Scientist: The target is a bacterial putative restriction endonuclease domain-containing protein, possibly just one domain of it: MEEKLLKPPLVVFEVISPSTREKDEKLKKEIYEREGISYLVLVYPDLKKAKIYRLTDNGYRKIFDAVKDKFAFELQGCAVELDFSQVWV

The starting nanobody, numbered sequentially along the chain: QVQLVESGGGLVQPGGSLRLSCAASGSTSGISVMGWYRQAPGEQRESVASMEDVGIAYYADSVKGRFTISRDNAKNTVALQMNSLKPEDTAVYYCHAFETRDNDEDDYWGQGTQVTVSS

The predicted pose of the binder on its target:
């Protein structure tokens, strides 16, 4: 029934709606904290900005504001890089 | 409330070194990330290096291997050792900190310190 392939991903991207922004941000953080997702990326298309959070023992902590920057996610000893300048085109 | 004070900027020849320092004061217990951004004339401000209180560091590709960030949590200071400086590193360097408390997220900026790399 339950297999390791059902484990949550290490990075999650969530698009945030302008009309319900504050509520969505709080809810999404709570859900993914509970699921143990290592990185949460909140994406704001209207602002062409992303907020990057890393999960700690005390919950998510904001670690980066990405506009056109490159950011490397540290995933189990492997780095995966995302170039945010190519996200907004 | 957090205040950030930078020091260590200046004029240096290509290939030289500088060390930037930044001290945080005020209500500093919630500071999770300290780091450095820079802005050259006519450019957007960009991240250079940052470090979490747990020692995880992040570097821009353009500075990897040349710059080293270090942090002293007890003194709430962050330093940037800049080696092998290039004219392209000329910019105003800003200390930056993220603060995370319960449901609040704030960030703070220093006033900036000029770094000029010119022969």
């Amino acid at each position: 029934m339950e297999e390791k392939l059902l484990k949550p991903p290490l990075v999650v991207f969530e698009v945030i709606s302008p009309s319900t922004r504050e509520k969505d941000e709080k809810l999404k953080k709570e859900i993914y904290e509970r699921e143990g997702i290592s990185y949460l990326v909140l994406v704001y298309p209207d602002l062409k900005k992303a907020k990057i959070y890393r999960l700690t023992d005390n919950g998510y902590r904001k670690i980066f504001d990405a506009v056109k920057d490159k950011f490397a996610f540290e995933l189990q000893g492997c780095a995966v890089e995302l170039d945010f300048s190519q996200v907004w085109v | 409330q957090v205040q950030l004070v930078e020091s260590g900027g200046g004029l240096v020849q290509p290939g030289g070194s500088l060390r930037l320092s930044c001290a945080a004061s005020g209500s500093t217990s919630g500071i999770s990330v300290m780091g450095w951004y820079r802005q050259a004339p006519g450019e957007q401000r960009e991240s250079v290096a940052s470090m979490e209180d747990v020692g995880i560091a992040y570097y821009a590709d353009s500075v990897k291997g040349r710059f080293t960030i270090s942090r002293d949590n007890a003194k709430n200071t962050v330093a940037l050792q800049m080696n092998s400086l290039k004219p392209e590193d000329t910019a105003v360097y800003y200390c930056h900190a993220f603060e995370t408390r319960d449901n609040d997220e704030d960030d703070y900026w220093g006033q900036g310190t000029q770094v000029t790399v010119s022969s």

Colleague: All structures and binding changes here are a computational model's predictions, not observations.

Scientist: The first candidate is D107E, in the binder's CDR3. The aspartate sits near a like charge, target D65. What happens?

Colleague: It is superior by the score and becomes the working design. E107 remains near D65 but forms a salt bridge with target K62, probably thanks to its extra carbon of reach. Binder E46 also pairs with target K68.

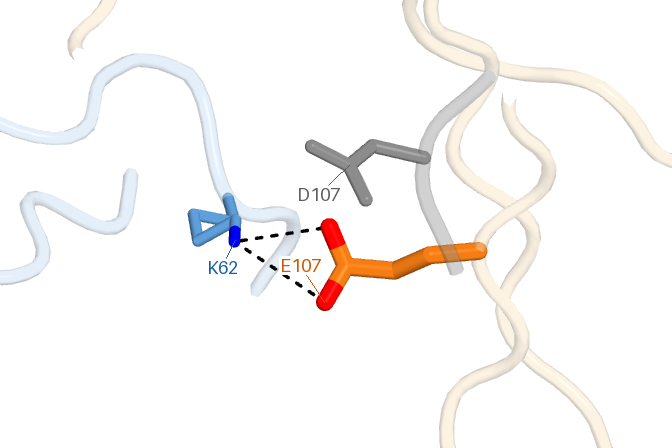
D107E beside target K62, with the old side chain gray, the new one orange and target residues blue. The close-ups each come from a single predicted structure, whose polar contacts are dashed; a bond that most other predictions lack is treated as absent in the text.

Scientist: What about Y59M in CDR2 with F98L in CDR3? Y59 grazes target F64, F71 and A72, while F98 rests against target R61 and K62.

Colleague: That pair is far inferior by the score. M59 has no lasting contact, L98 lies against target K62 and I63, and binder E46 loses its salt bridge. Either swap could be responsible.

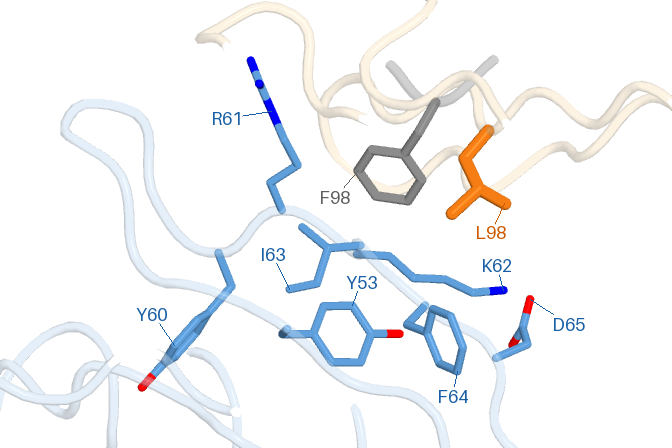
F98L with target Y53 and the stretch from Y60 to D65.

Scientist: Suppose F98Y comes with V33E in CDR1, where the valine also touches target R61?

Colleague: By the score, it is far inferior. The model cannot place this binder reliably, so there are no contacts to explain why.

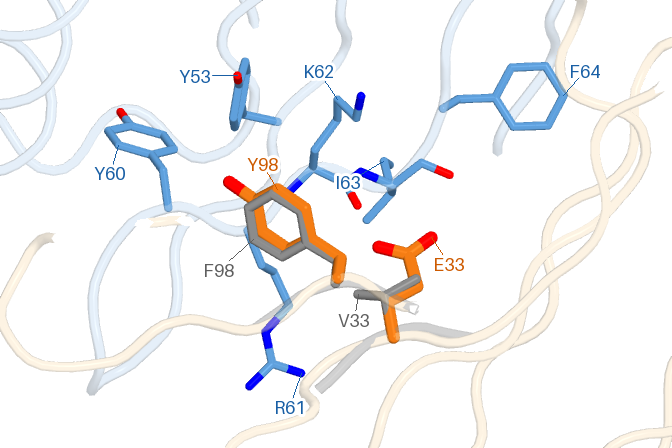
F98Y and V33E, overlaid on the working design's pose, near target R61, K62 and I63.

Scientist: And V33Y alone, putting a ring where valine meets target R61?

Colleague: Far inferior by the score as well. Y33 lies against target K62 and I63 instead, and binder E52 stops nestling against target R54, R61 and I63. I infer that a large side chain here crowds its neighbor.

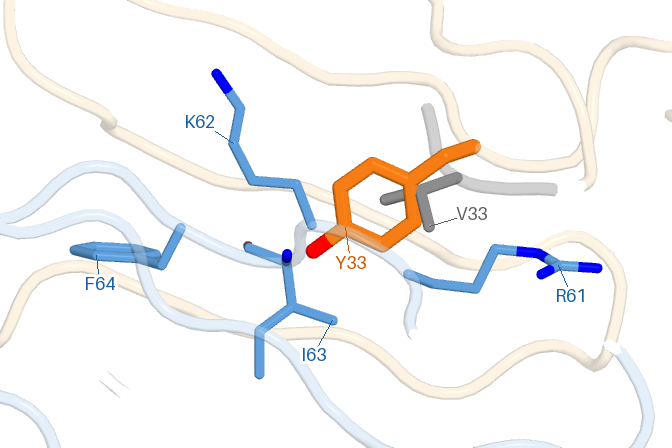
V33Y beside target R61, K62, I63 and F64.

Scientist: Take D53T, Y58Q and Y59T, all in CDR2. D53 has a salt bridge to target R61, Y58 lies against target I63, F64, F71 and F73, and Y59 skims that patch.

Colleague: The score is about level, so the working design stays. Neither threonine keeps a regular contact, while Q58 meets target F64, F71 and A72 and hydrogen-bonds to the A72 backbone. The binder docks differently, which makes individual swaps hard to judge.

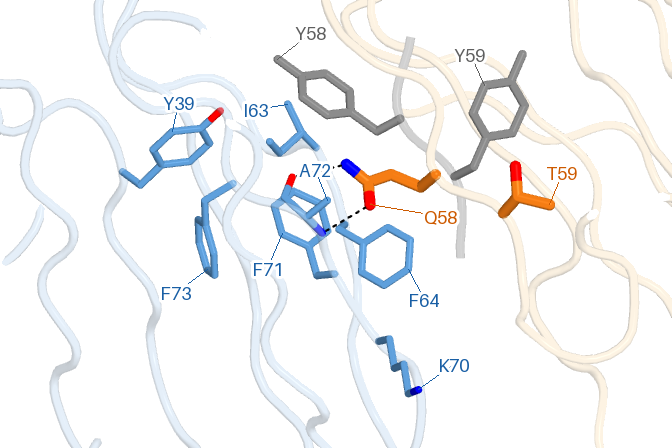
Y58Q and Y59T near target I63, F64, F71, A72 and F73.

Scientist: How does E105D fare in CDR3? The glutamate forms a salt bridge with target K29 and a hydrogen bond with target Y53.

Colleague: It comes out far inferior by the score. D105 loses both and only brushes target K62, and binder S47 loses its hydrogen bonds to the backbone of target D65. The charge is unchanged, so length likely matters for holding both partners well.

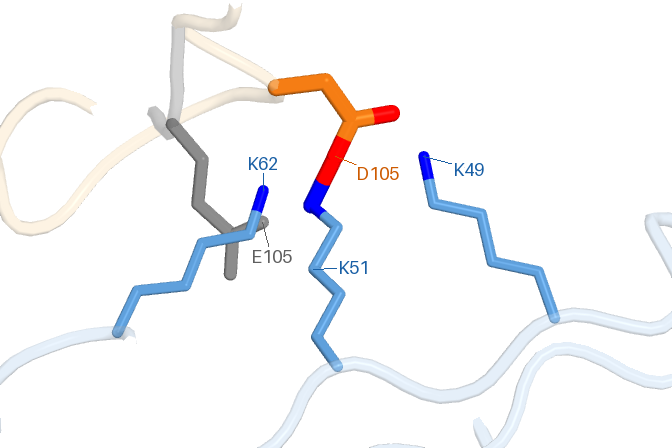
E105D near target K49, K51 and K62, with the earlier binder overlaid on the new pose.

Scientist: What if D53S and F98V replace the aspartate paired with target R61 and the ring against target R61 and K62?

Colleague: The score hardly moves, and neither is kept. S53 just grazes R61, and V98 just grazes K62. Binder T100 now touches R61 and binder N103 hydrogen-bonds to target E33, perhaps offsetting the losses.

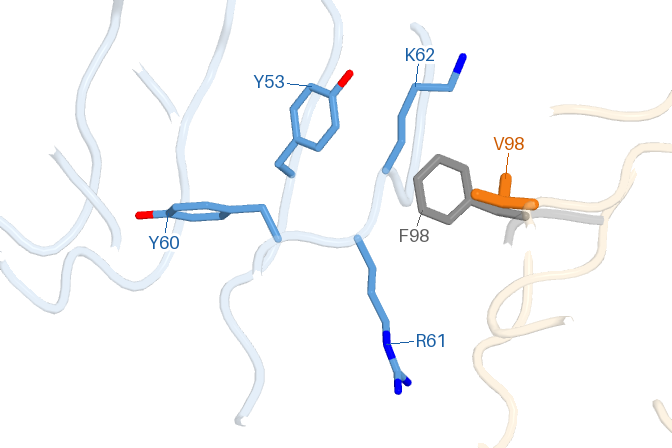
F98V with target Y53, Y60, R61 and K62.

Scientist: Consider S32Q in CDR1 with I56E and Y58I in CDR2. S32 touches target R61, I56 brushes target R54, and Y58 covers the hydrophobic patch around target F64.

Colleague: This is roughly a tie by the score, so nothing carries forward. Q32 still touches R61, and E56 finds no stable partner. I58 retains target I63, F64 and F71, suggesting an aliphatic side chain can cover much of that patch.

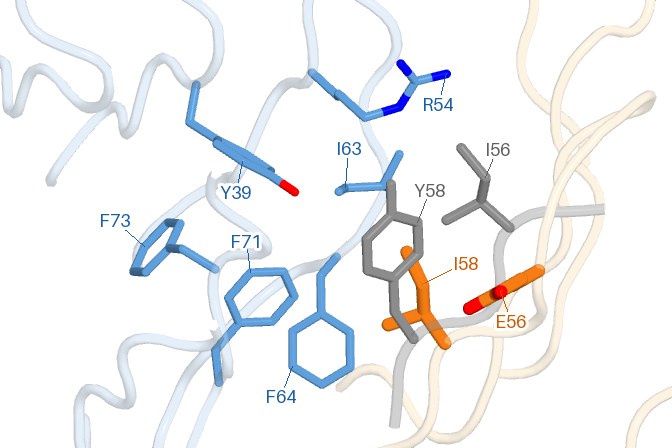
Y58I and I56E near target R54, I63, F64, F71 and F73.

Scientist: And S32D with E52L in CDR2? S32 touches target R61, while E52 forms salt bridges with target R54 and R61 and contacts target I63.

Colleague: The score rates it superior, and both swaps enter the working design. D32 forms a salt bridge with R61, L52 rests against that arginine, and binder D53 gives up its own bridge to it. Arginine has a charged tip on a nonpolar stem, so an acid plus a leucine may suit it, though their contributions are not separable.

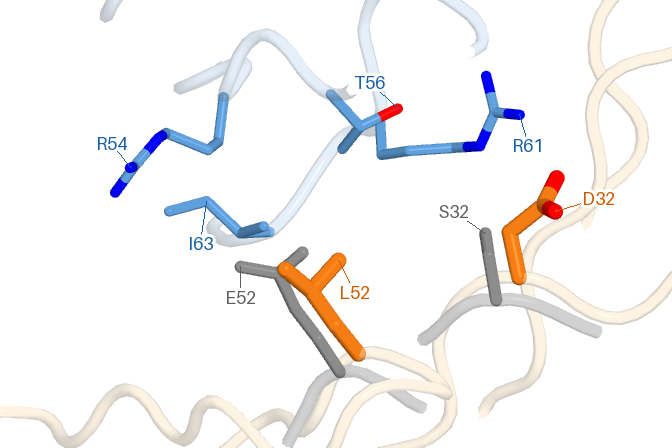
E52L and S32D with target R54, T56, R61 and I63.

Scientist: In CDR3, what about N103D with E105D? N103 skims target K26, and E105 holds target K29 and Y53.

Colleague: That candidate is inferior by the score. D103 still only skims K26, while D105 keeps the K29 salt bridge but loses Y53. This fits a preference for glutamate at 105, although N103D may contribute.

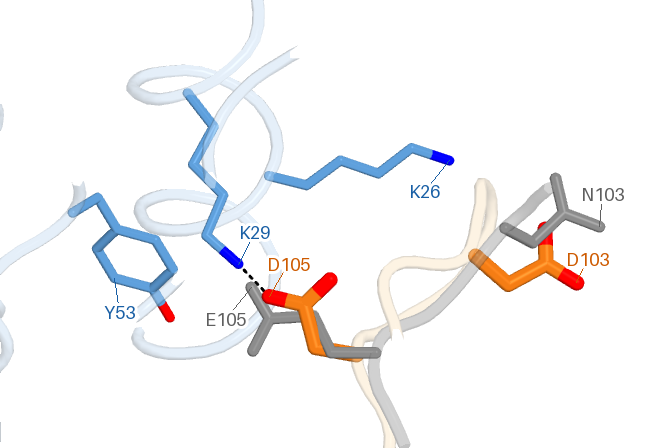
E105D and N103D beside target K26, K29 and Y53.

Scientist: Now Y59E, F98V and N103Y. Y59 brushes target F64, F98 leans on target R61 and K62, and N103 has only that light touch on target K26.

Colleague: Together they are superior by the score, and all three join the working design. Y103 lies along target helix residues K26, K29, E30 and E33, with a backbone hydrogen bond to K29. E59 and V98 make only glancing contact. The ring's broad footprint is the likeliest explanation, but no swap is isolated.

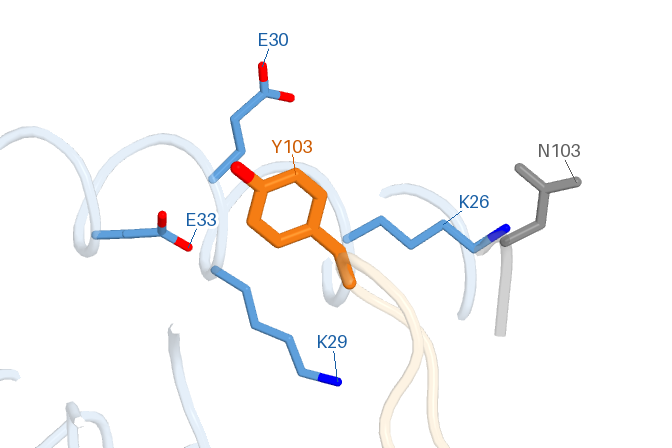
N103Y with target K26, K29, E30 and E33, the earlier binder overlaid on the new pose.

Scientist: What comes of S50G in CDR2 with Y103F? S50 hydrogen-bonds to the backbone of target I63, and Y103 lies along the target helix.

Colleague: By the score it is inferior. F103 keeps the tyrosine's contacts, but G50 loses the hydrogen bond, and binder Q44 and E46 lose polar links to target K48 and K68. That points toward the missing serine, without clearing Y103F.

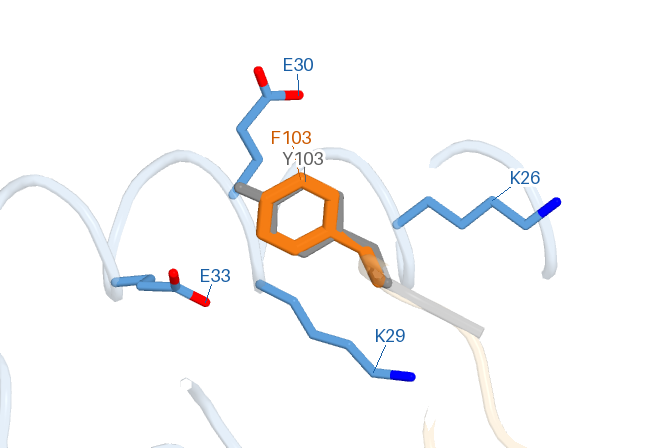
Y103F against target K26, K29, E30 and E33.

Scientist: Suppose two acids shorten, E59D and E105D? E59 grazes target F64, and E105 engages target K29 and Y53.

Colleague: The result is inferior by the score. D59 still grazes F64, and D105 keeps both its salt bridge and its hydrogen bond, though it lies less snugly against Y53. Binder Q44 and E46 again lose their links. Perhaps the shorter acid reaches only at a cost elsewhere, but E59D could share responsibility.

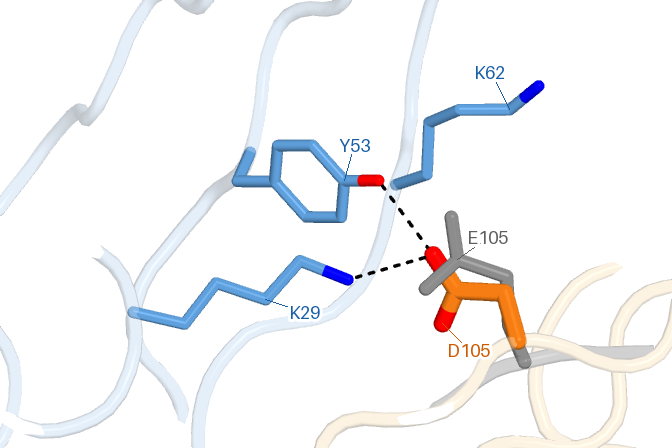
E105D with target K29, Y53 and K62.

Scientist: How about D32Y with Y58K? D32 pairs with target R61, and Y58 contacts target R54, I63, F64 and F71.

Colleague: It ranks far inferior by the score, and no dependable docking emerges. Removing an acid beside an arginine could hurt, as could bringing a positive charge to a hydrophobic patch bordered by R54, but both are conjecture.

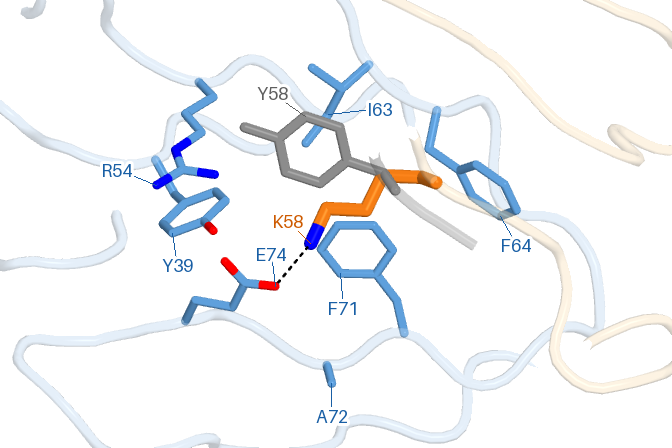
Y58K near target R54, I63, F64 and F71.

Scientist: And reverting two positions, with L52E and Y103N? L52 rests on target R61, and Y103 spans the target helix from K26 to E33.

Colleague: Far inferior by the score, again with an uncertain binding position. Both residues worked in earlier designs, so context seems to matter. E52 might now compete with binder D32 for R61, while asparagine offers less surface than tyrosine.

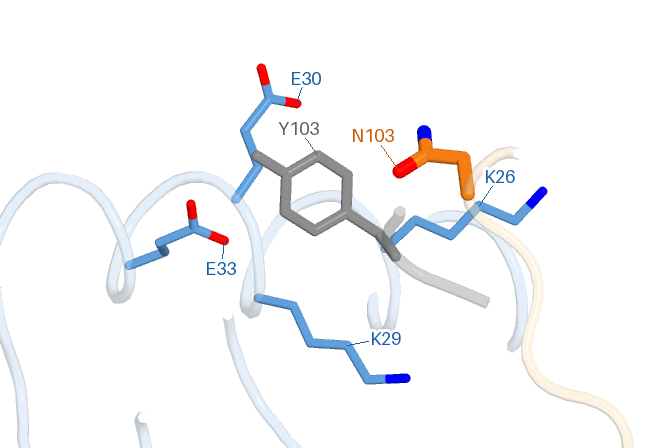
Y103N, overlaid on the working design's pose, beside target K26, K29, E30 and E33.

Scientist: What if Y103N comes with D32E and Y58I instead? Those alter the ring on the target helix, the acid at target R61 and the ring by target F64.

Colleague: The score puts it far inferior. E32 keeps the salt bridge and I58 keeps target I63, F64 and F71, but N103 retains only target E30 and the backbone hydrogen bond to target K29. Binder V33 and L52 also leave R61. Reduced helix coverage is a plausible cause, though the three swaps are entangled.

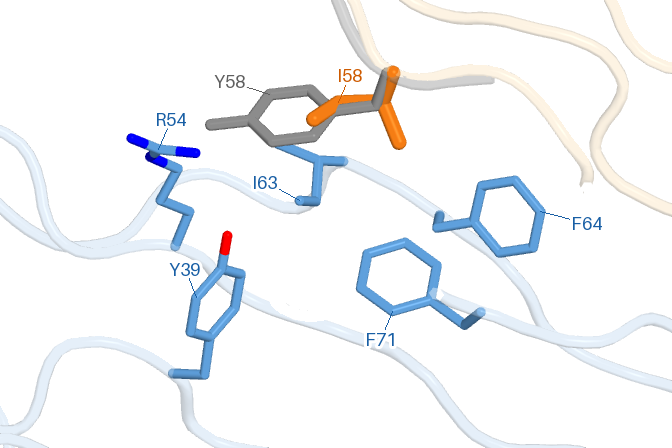
Y58I among target Y39, R54, I63, F64 and F71.

Scientist: And Y103W alone, replacing the tyrosine along target K26, K29, E30 and E33?

Colleague: It is about equal by the score, so tyrosine stays. W103 covers K26, K29 and E30, keeps the backbone hydrogen bond and adds a hydrogen bond to E33. This surface appears to accept either large ring.

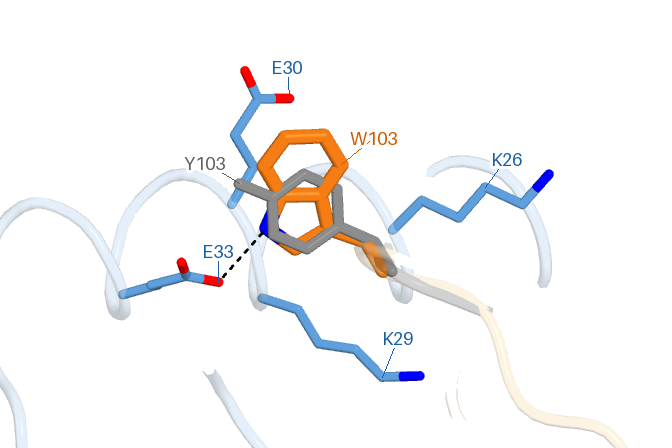
Y103W with target K26, K29, E30 and E33.

Scientist: Which design is best overall?

Colleague: The one carrying S32D, E52L, Y59E, F98V, N103Y and D107E. It is far superior to the start by the score, with a confidently predicted interface: QVQLVESGGGLVQPGGSLRLSCAASGSTSGIDVMGWYRQAPGEQRESVASMLDVGIAYEADSVKGRFTISRDNAKNTVALQMNSLKPEDTAVYYCHAVETRDYDEDEYWGQGTQVTVSS

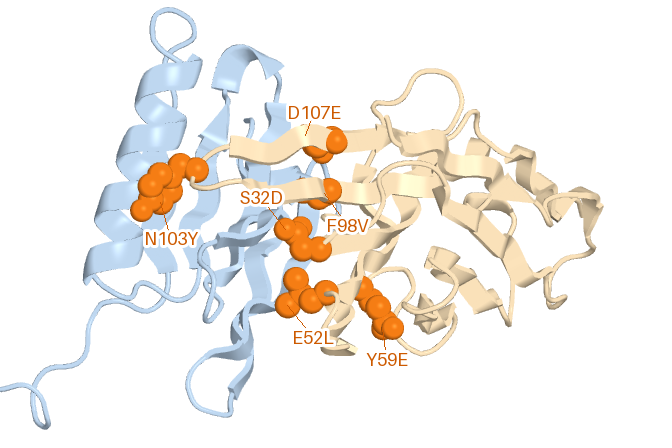
The whole final complex, with the target pale blue, the binder pale orange and side chains differing from the start as orange spheres.

Scientist: So what does this target want from a binder?

Colleague: The predictions favor acids placed to meet its positive charges: binder D32 at target R61, E105 at K29 and Y53, and E107 at K62. Length counts, with glutamate preferred to aspartate at 105 and 107. They also favor tyrosine or tryptophan at binder 103 along the target helix, V33 and L52 against target R61, and Y58 over target I63, F64 and F71, although position 58 tolerates some substitutions.

Binder S47 and S50 hydrogen-bond to the target's backbone at D65 and I63, and binder E43 and E46 pair with target K68, so those look worth preserving. The predictions argue against a bulky ring at 33 or a shorter acid at 105. Less certainly, since these swaps come only in combinations, they disfavor glycine at 50, tyrosine at 32, lysine at 58 and a return to asparagine at 103.